# Side-chain swaps in a minibinder against a DinB-like protein

A methionine in one of the target's helices lay against both helices of the starting binder, touched by three aromatic side chains. The target was a DinB-like domain-containing protein from Planctomycetia, possibly a single domain of it, and the binder was a 63-residue minibinder. All structures and changes in binding came from computation, and none from experiment.

Target sequence: MNARDAIKISIDCGALVALSYLEDLTDAEMLHRPAPGANHINWQVGHLIWSDHHHLEMGAPKFLKPLPEGFTSIYNAETASVDDPAKLLTKAELLAAREVQQQATIEALYQQSDADLGRETGIFWAPTVAALFSMAGSHWLMHSGQWVIVRRQLGRPPLF

Starting binder: GSGFKNAEDVQQFLLYMFQRFEEQQEEYLELVENGKITPDEFDELYEQQFFAFLESFSELLKA

Co-folded model of the target and the binder:
């Protein structure tokens, strides 16, 4: 199969798994830390949204859509310790922002030629533009794997 | 093209990656709770596993 369709399946799979694991969680439950100093899901989702935006900027900047106002100030390495819900976005606000970045990424993906996707980035973890686009699926799946344990600690049944 | 034959090949690779991340999260959290590693050491180990899967996925996308 071609790389665009393979990447699209990755994006759809990441979205399906991530949204399924978030569906029944409250805003308060998204602030649960599975161990002292471990990230909570709210911050991880903010980080994922920021990452999708950043990877699209690197791979196809003309398709970039804005993050919500002040987003980078709310979600960055220095804010991982924030527990106060008044300083964070709600689950609903995060999911809306996620959808904007995902749609921008899919639009950009299907405008890429095979030559565009083969372009080298100089980034060891994403050596080609194709690898940057694939992050929109695999990065969400990586963090979704961490959420299985959080859901168990909160008494939720396994989904898969 | 790519190194993937069809949609099922992509889905199976991603499901394997997800299952590995779940298993690794459970193991490392136990080590954190027992004081064997720090939360920062946990994040580093988890990221190393992710970068290994990214490398494999990237090679299959080149085909």
């Amino acid at each position: 199969m071609n790389a665009r369709d393979a990447i699209k399946i990755s994006i759809d799979c990441g979205a399906l798994v991530a949204l399924s694991y978030l569906e029944d969680l409250t805003d308060a439950e998204m602030l649960h830390r599975p161990a002292p100093g471990a990230n909570h899901i709210n911050w991880q989702v903010g980080h994922l949204i920021w990452s999708d935006h950043h990877h699209l900027e690197m791979g196809a900047p003309k398709f970039l859509k804005p993050l919500p106002e002040g987003f980078t100030s709310i979600y960055n390495a220095e804010t991982a310790s924030v527990d106060d819900p008044a300083k964070l976005l709600t689950k609903a606000e995060l999911l809306a922002a996620r959808e904007v970045q995902q749609q921008a990424t899919i639009e950009a993906l299907y405008q890429q030629s095979d030559a565009d996707l083969g372009r080298e980035t100089g980034i060891f973890w994403a050596p080609t533009v194709a690898a940057l686009f694939s992050m929109a699926g695999s990065h969400w799946l990586m963090h979704s794997g961490q959420w299985v344990i959080v859901r168990r600690q909160l008494g939720r049944p396994p989904l898969f | 093209g790519s190194g993937f034959k069809n949609a099922e090949d992509v889905q199976q690779f991603l499901l394997y990656m997800f299952q590995r991340f779940e298993e690794q999260q459970e193991e490392y959290l136990e080590l954190v709770e027992n004081g064997k590693i720090t939360p920062d050491e946990f994040d580093e180990l988890y990221e190393q596993q992710f970068f290994a899967f990214l490398e494999s996925f990237s090679e299959l996308l080149k085909a």

Each mutant was built on and compared with the baseline, the best design up to that point. Swapped residues always belong to the binder, and the residues they touch to the target.

## 1. Phe18→Leu + Phe21→Glu

In the binder's first helix, Phe18 covered the target's Val17, Tyr21, Leu141, Ser144, Gly145 and Val148, while Phe21 rested on Met142. The pair of swaps was predicted to weaken binding. Leu18 kept only Val17 and Leu141, Glu21 still met Met142, and binder Glu22 lost its salt bridge to target Arg152. Reduced coverage or a charge beside methionine may have been responsible.

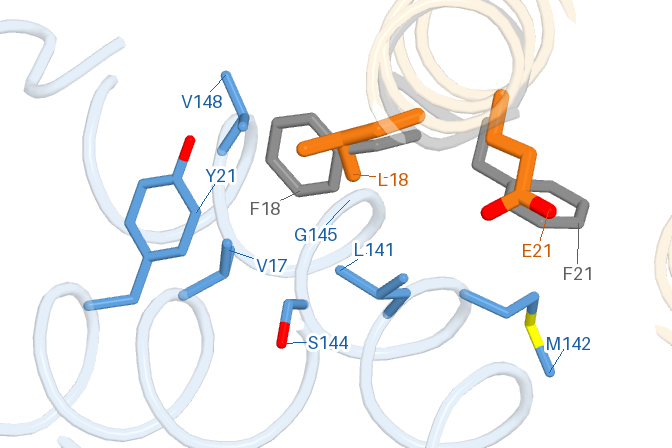
Phe18→Leu + Phe21→Glu near target Val17, Tyr21, Leu141 and Met142, with old side chains gray, new ones orange and target residues blue. In every panel, a dashed line is a polar contact in that particular model; the description keeps to bonds found in a majority of the models.

## 2. Leu14→Ile + Phe57→His + Ser58→Thr

Leu14 sat against the target's Ser10, Cys13 and Leu141. In the second helix, Phe57 touched Ser10 and Ser134, and Ser58 grazed Pro127 and Ala131. This mutant was predicted to weaken binding severely. It could not be placed reliably on the target, so no contacts were available to explain the loss.

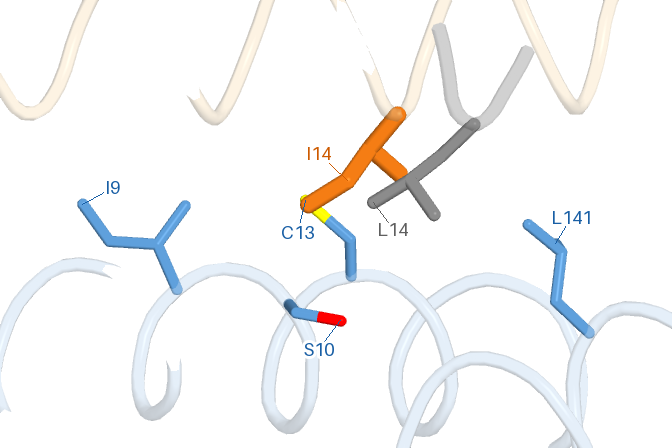
Leu14→Ile beside target Ile9, Ser10, Cys13 and Leu141.

## 3. Gln25→Leu + Phe51→Met

Gln25 hydrogen-bonded to the target's Gln146 and touched Ile149, while Phe51 lay against Phe124 and Trp125 in a target loop. Together the swaps were predicted to weaken binding greatly. Leu25 met only Gln146, with no hydrogen bond, and Met51 only Trp125. Losing the polar link, the aromatic packing or both could have accounted for the result.

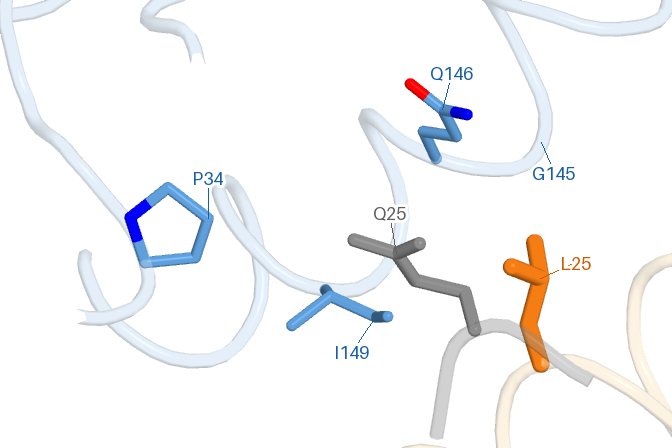
Gln25→Leu with target Pro34, Gly145, Gln146 and Ile149.

## 4. Leu29→Phe + Leu61→Ala

Leu29, late in the first helix, touched the target's Pro34, Ala35 and Ile149. Leu61, near the binder's C-terminus, touched Ile7. The combination was predicted to strengthen binding and became the baseline. Phe29 kept all three partners, whereas Ala61 only brushed Ala3, Ala6 and Ile7, and the salt bridge from binder Glu22 disappeared. A ring may have covered the proline and its nonpolar neighbours more fully, although neither swap was tested alone.

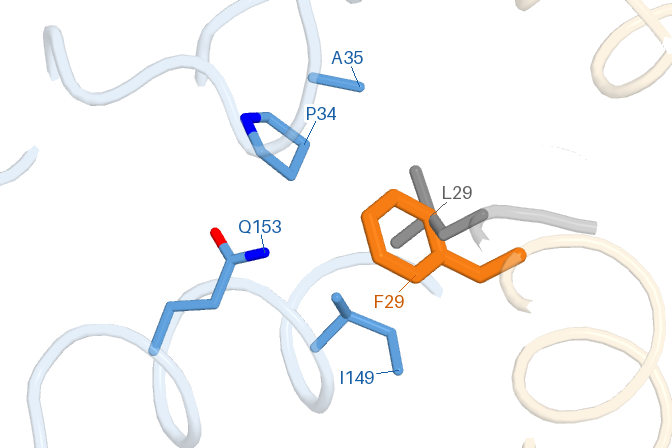
Leu29→Phe among target Pro34, Ala35, Ile149 and Gln153.

## 5. Leu14→Trp + Tyr46→Lys

Leu14 now contacted the target's Ile9, Ser10, Cys13 and Leu141. Tyr46, in the second helix, lay on Met142 and Gln146 and hydrogen-bonded to the Met142 backbone. These swaps were predicted to weaken binding sharply. Trp14 left Ile9 and reached Gly137 and Ser138, and Lys46 kept its neighbours without the hydrogen bond. The indole may have been too bulky, or the lysine charge poorly suited to a partly nonpolar site.

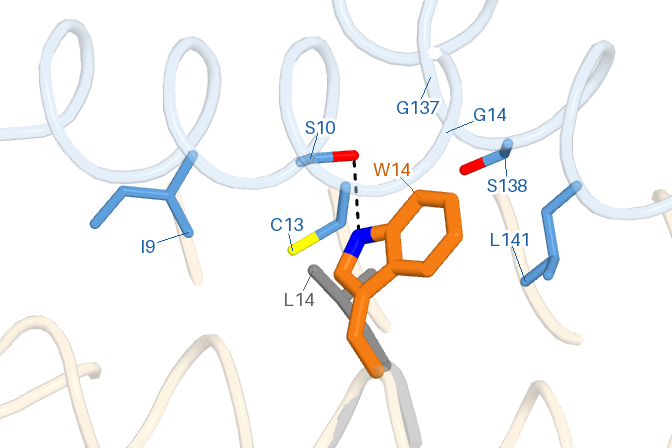
Leu14→Trp beside target Ser10, Cys13, Gly137, Ser138 and Leu141.

## 6. Phe57→Tyr

Phe57 was in contact with the target's Ile7, Ser10 and Ser134. Adding a single hydroxyl was predicted to weaken binding greatly. Tyr57 made only glancing contact with Ala6 and Ser10, and the binder's N-terminal loop lost packing against target Met1 and Asn2. The site probably offered neither room nor a good partner for a polar group at the ring's tip.

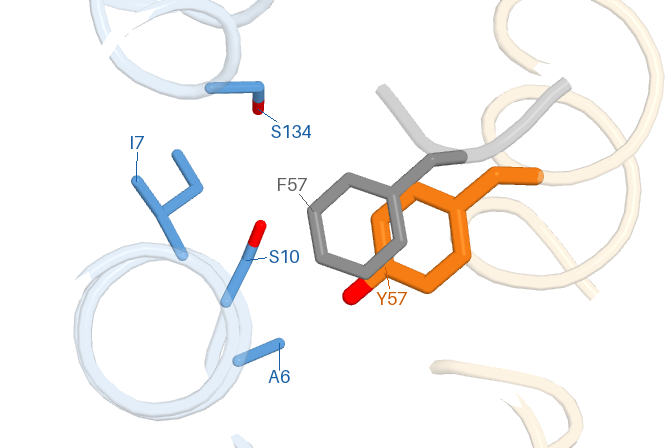
Phe57→Tyr with target Ala6, Ile7, Ser10 and Ser134.

## 7. Glu22→Trp + Glu26→Phe + Phe57→Ser

Glu22 hydrogen-bonded to the target's Tyr21 and touched Val148, Glu26 formed a salt bridge with Arg152, and Phe57 lay against Ile7, Ser10 and Ser134. The triple mutant was predicted to weaken binding drastically, and no dependable binding arrangement emerged. It had given up both acidic groups near Arg152 and the ring at position 57, any of which might have mattered.

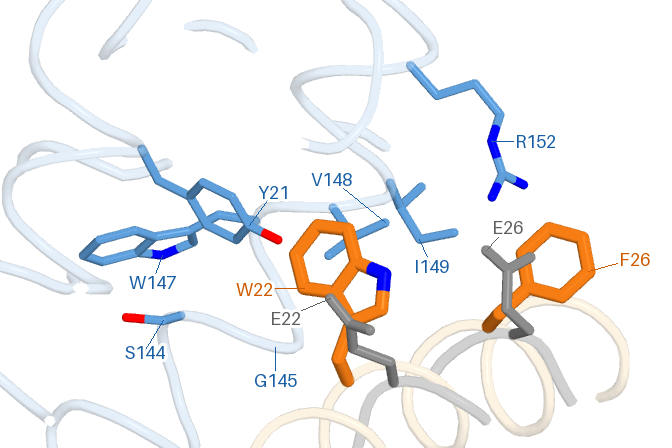
Glu22→Trp + Glu26→Phe, laid onto the earlier design's pose, near target Tyr21, Val148, Ile149 and Arg152.

## 8. Phe21→Gln

The binder's Phe21 rested on the target's Leu141 and Met142. Glutamine was predicted to leave binding about the same, and the baseline was retained. Gln21 touched only Met142, while binder Met17 picked up Ser138 and Leu141. That compensation may explain why the ring was dispensable.

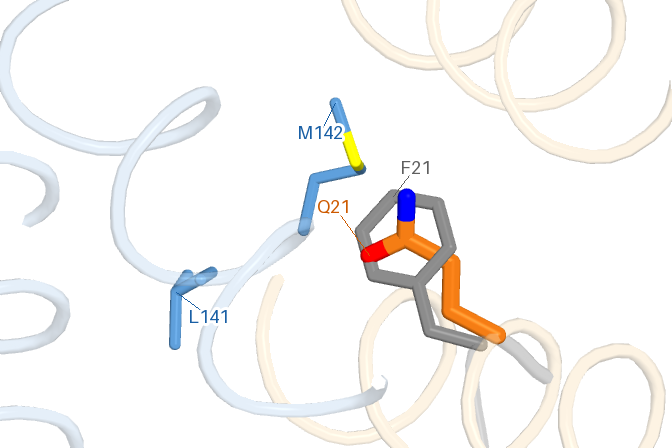
Phe21→Gln beside target Leu141 and Met142.

## 9. Phe4→Val

Phe4, in the binder's N-terminal loop, lay against the target's Met1. Shortening it to valine was predicted to weaken binding greatly. Val4 found no stable partner, and binder Ser2 lost its backbone hydrogen bond to Met1 along with its packing. New contacts elsewhere did not compensate, suggesting that the large ring had helped hold the two N-termini together.

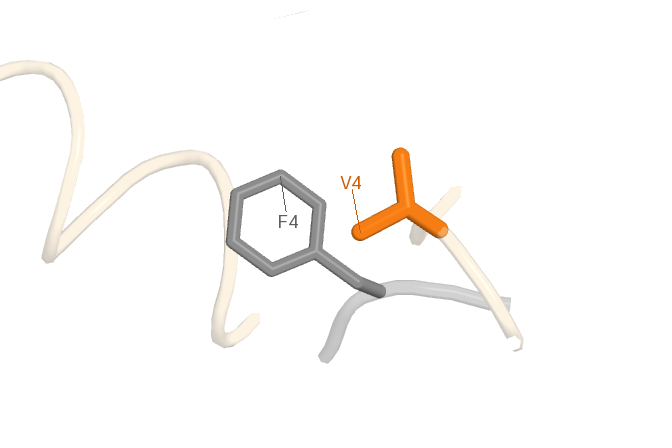
Phe4→Val, with the old binder laid onto the new pose and no target residue close enough to be drawn.

## 10. Leu14→Phe + Glu22→Gln + Leu54→Met

Leu14 touched the target's Ile9, Ser10, Cys13 and Leu141, Glu22 engaged Tyr21 and Val148, and Leu54 lay on Ser134 and Met135. Changing all three was predicted to weaken binding severely. Gln22 and Met54 preserved their predecessors' contacts, but Phe14, like tryptophan earlier, traded Ile9 for Gly137 and Ser138. Packing between the N-termini was also lost. A rigid ring at position 14 was a plausible cause, though not an isolated one.

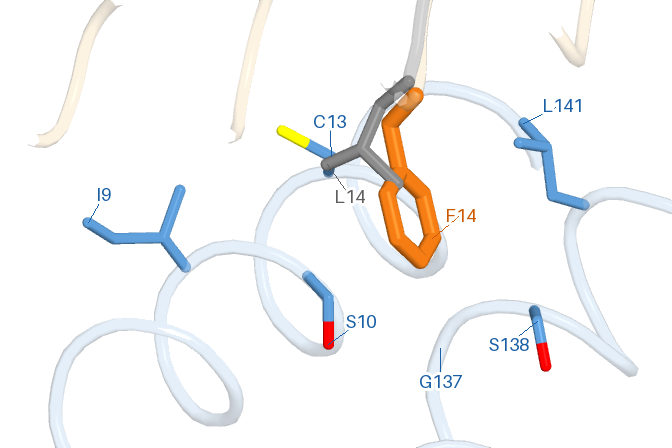
Leu14→Phe among target Ile9, Ser10, Cys13, Gly137, Ser138 and Leu141.

## 11. Pro39→Glu

Pro39, early in the second helix, touched Gly37 and Ala38 in a target loop. The swap was predicted to have little effect on binding and was not carried forward. Glu39 only skimmed Ala35 and Pro36, so this peripheral position probably contributed little with either residue.

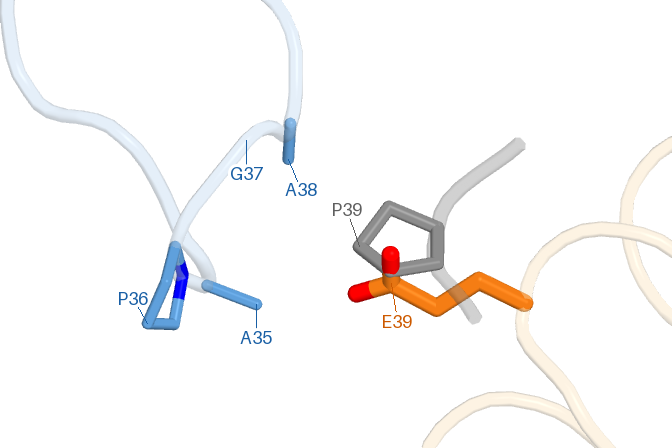
Pro39→Glu beside target Ala35, Pro36, Gly37 and Ala38.

## 12. Val10→Phe

The binder's Val10, in the first helix, nestled against the target's Met1, Ala6 and Ile9. Phenylalanine was predicted to weaken binding. Phe10 kept only Ile9, the binder shifted on the target, and binder Ser2 lost its hold on Met1 and Asn2. The ring was probably too large for the space valine had filled.

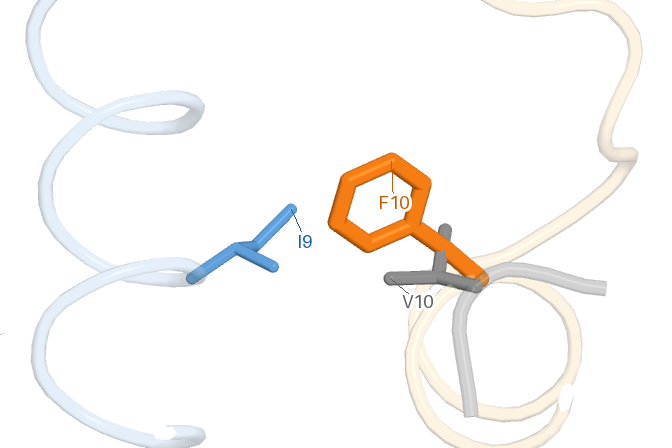
Val10→Phe near target Ile9, with the old binder laid onto the new pose.

## 13. Phe21→Met + Glu59→Leu

Phe21 touched the target's Leu141 and Met142, while Glu59, late in the second helix, scarcely reached Thr128. This pairing was predicted to weaken binding greatly and yielded no trustworthy placement of the binder. The earlier contacts did not explain this, since position 21 had tolerated glutamine and Glu59 was marginal to the interface.

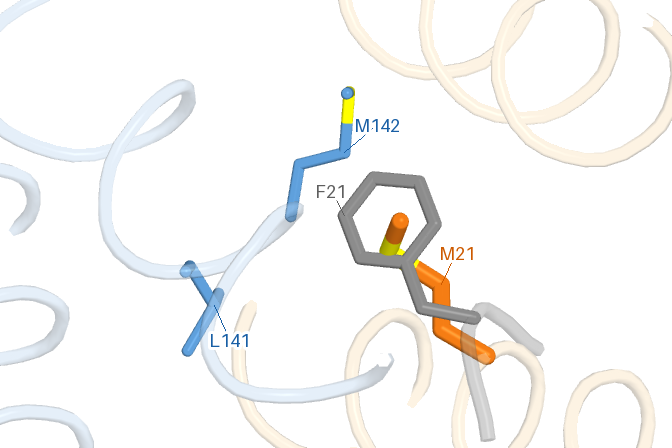
Phe21→Met beside target Leu141 and Met142.

## 14. Phe29→Arg

Phe29 spanned the target's Pro34, Ala35 and Ile149. Arginine in its place was predicted to weaken binding. Arg29 retained Ile149 but let go of both loop residues. A flexible, charged side chain was probably a poor cover for this nonpolar patch, which leucine and phenylalanine had both bridged.

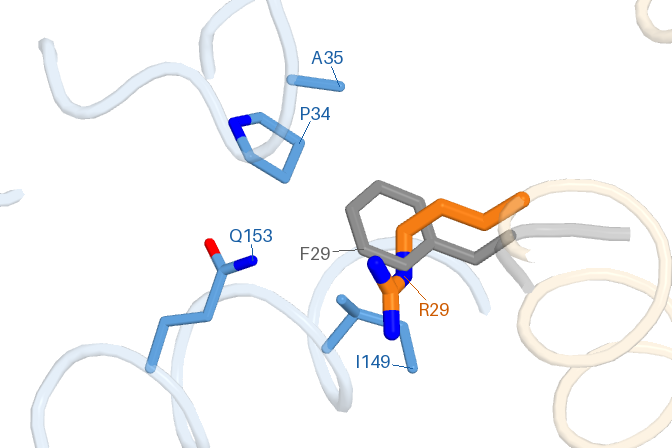
Phe29→Arg with target Pro34, Ala35, Ile149 and Gln153.

## 15. Leu14→Met

Leu14 still lay against the target's Ile9, Ser10, Cys13 and Leu141. Methionine was predicted to strengthen binding, and this mutant became the baseline. Met14 kept all but Ile9, while binder Val10 gained target Ser10 and binder Gln11 gained Cys13. An unbranched, flexible chain may have let the helix settle more comfortably than branched or aromatic ones allowed, although isoleucine, tryptophan and phenylalanine had been tried only alongside other swaps.

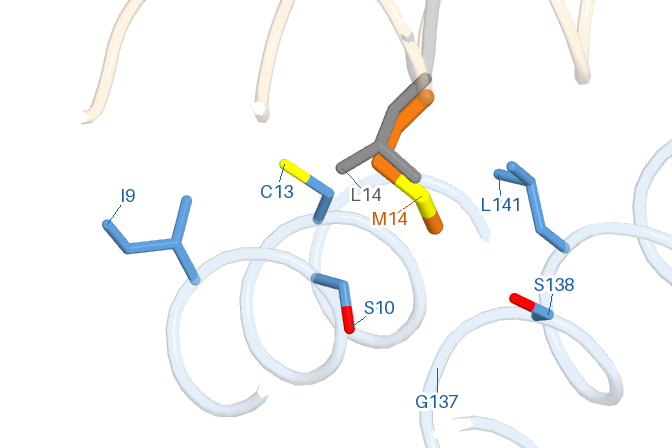
Leu14→Met among target Ile9, Ser10, Cys13 and Leu141.

## 16. Phe18→Leu + Tyr46→Phe + Phe50→Leu

Phe18 covered the target's Val17, Tyr21, Leu141, Ser144, Gly145 and Phe160. Tyr46 touched Gln146 and Met142, hydrogen-bonding to the latter's backbone, and Phe50 lay on Met135, Ser138, His139 and Met142. The three swaps were predicted to strengthen binding and were kept.

Leu18 retained Val17, Leu141 and Phe160. Phe46 and Leu50 preserved their packing partners, without the tyrosine's hydrogen bond, and binder Glu22 regained a hydrogen bond to target Tyr21 that had lapsed in mutant 15. Smaller nonpolar side chains may have eased crowding, but no single swap could be credited. Phe18→Leu had also appeared in mutant 1, so its effect may have depended on context, or Glu21 may have caused that loss.

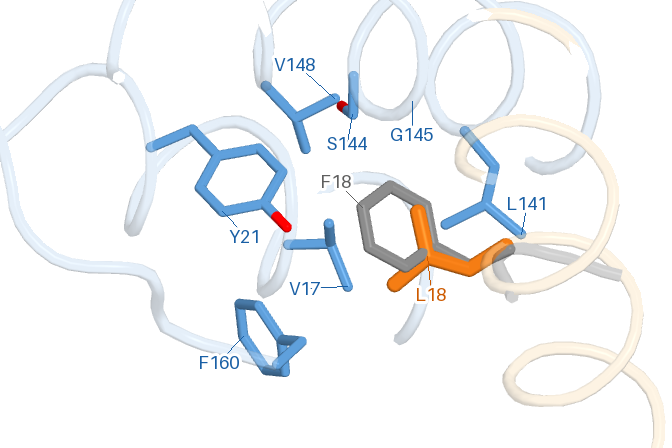
Phe18→Leu near target Val17, Tyr21, Leu141, Gly145 and Phe160.

## The final design and what the target favored

Mutant 16 was the best design overall, carrying Leu14→Met + Phe18→Leu + Leu29→Phe + Tyr46→Phe + Phe50→Leu + Leu61→Ala. Its interface was modelled with confidence, and it was predicted to bind far more strongly than the starting design.

Final binder: GSGFKNAEDVQQFMLYMLQRFEEQQEEYFELVENGKITPDEFDELFEQQLFAFLESFSELAKA

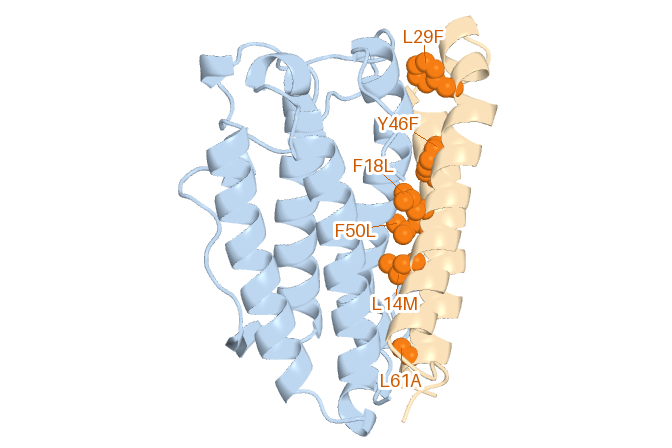
The whole final complex, with the target pale blue, the binder pale orange and side chains that differ from the start as orange spheres.

The predictions favored a largely nonpolar face fitted closely to the target's helices. At its centre were methionine at binder position 14, against target Cys13 and Leu141, and, as a group, Leu18, Phe46 and Leu50 around target Leu141 and Met142. Toward the edges, they favored phenylalanine at binder positions 4, 29 and 57, against target Met1, Pro34 and Ile7 respectively, and a compact residue at position 10.

Binder Glu22 and Glu26 supplied polar links to target Tyr21 and Arg152. These, Gln25 and Phe51 were changed only in combinations predicted to weaken binding, so keeping them was the cautious choice. Positions 21 and 39 tolerated glutamine and glutamate respectively. The predictions argued against valine at binder position 4, phenylalanine at 10, arginine at 29, tyrosine at 57 and, less certainly, aromatic rings at 14.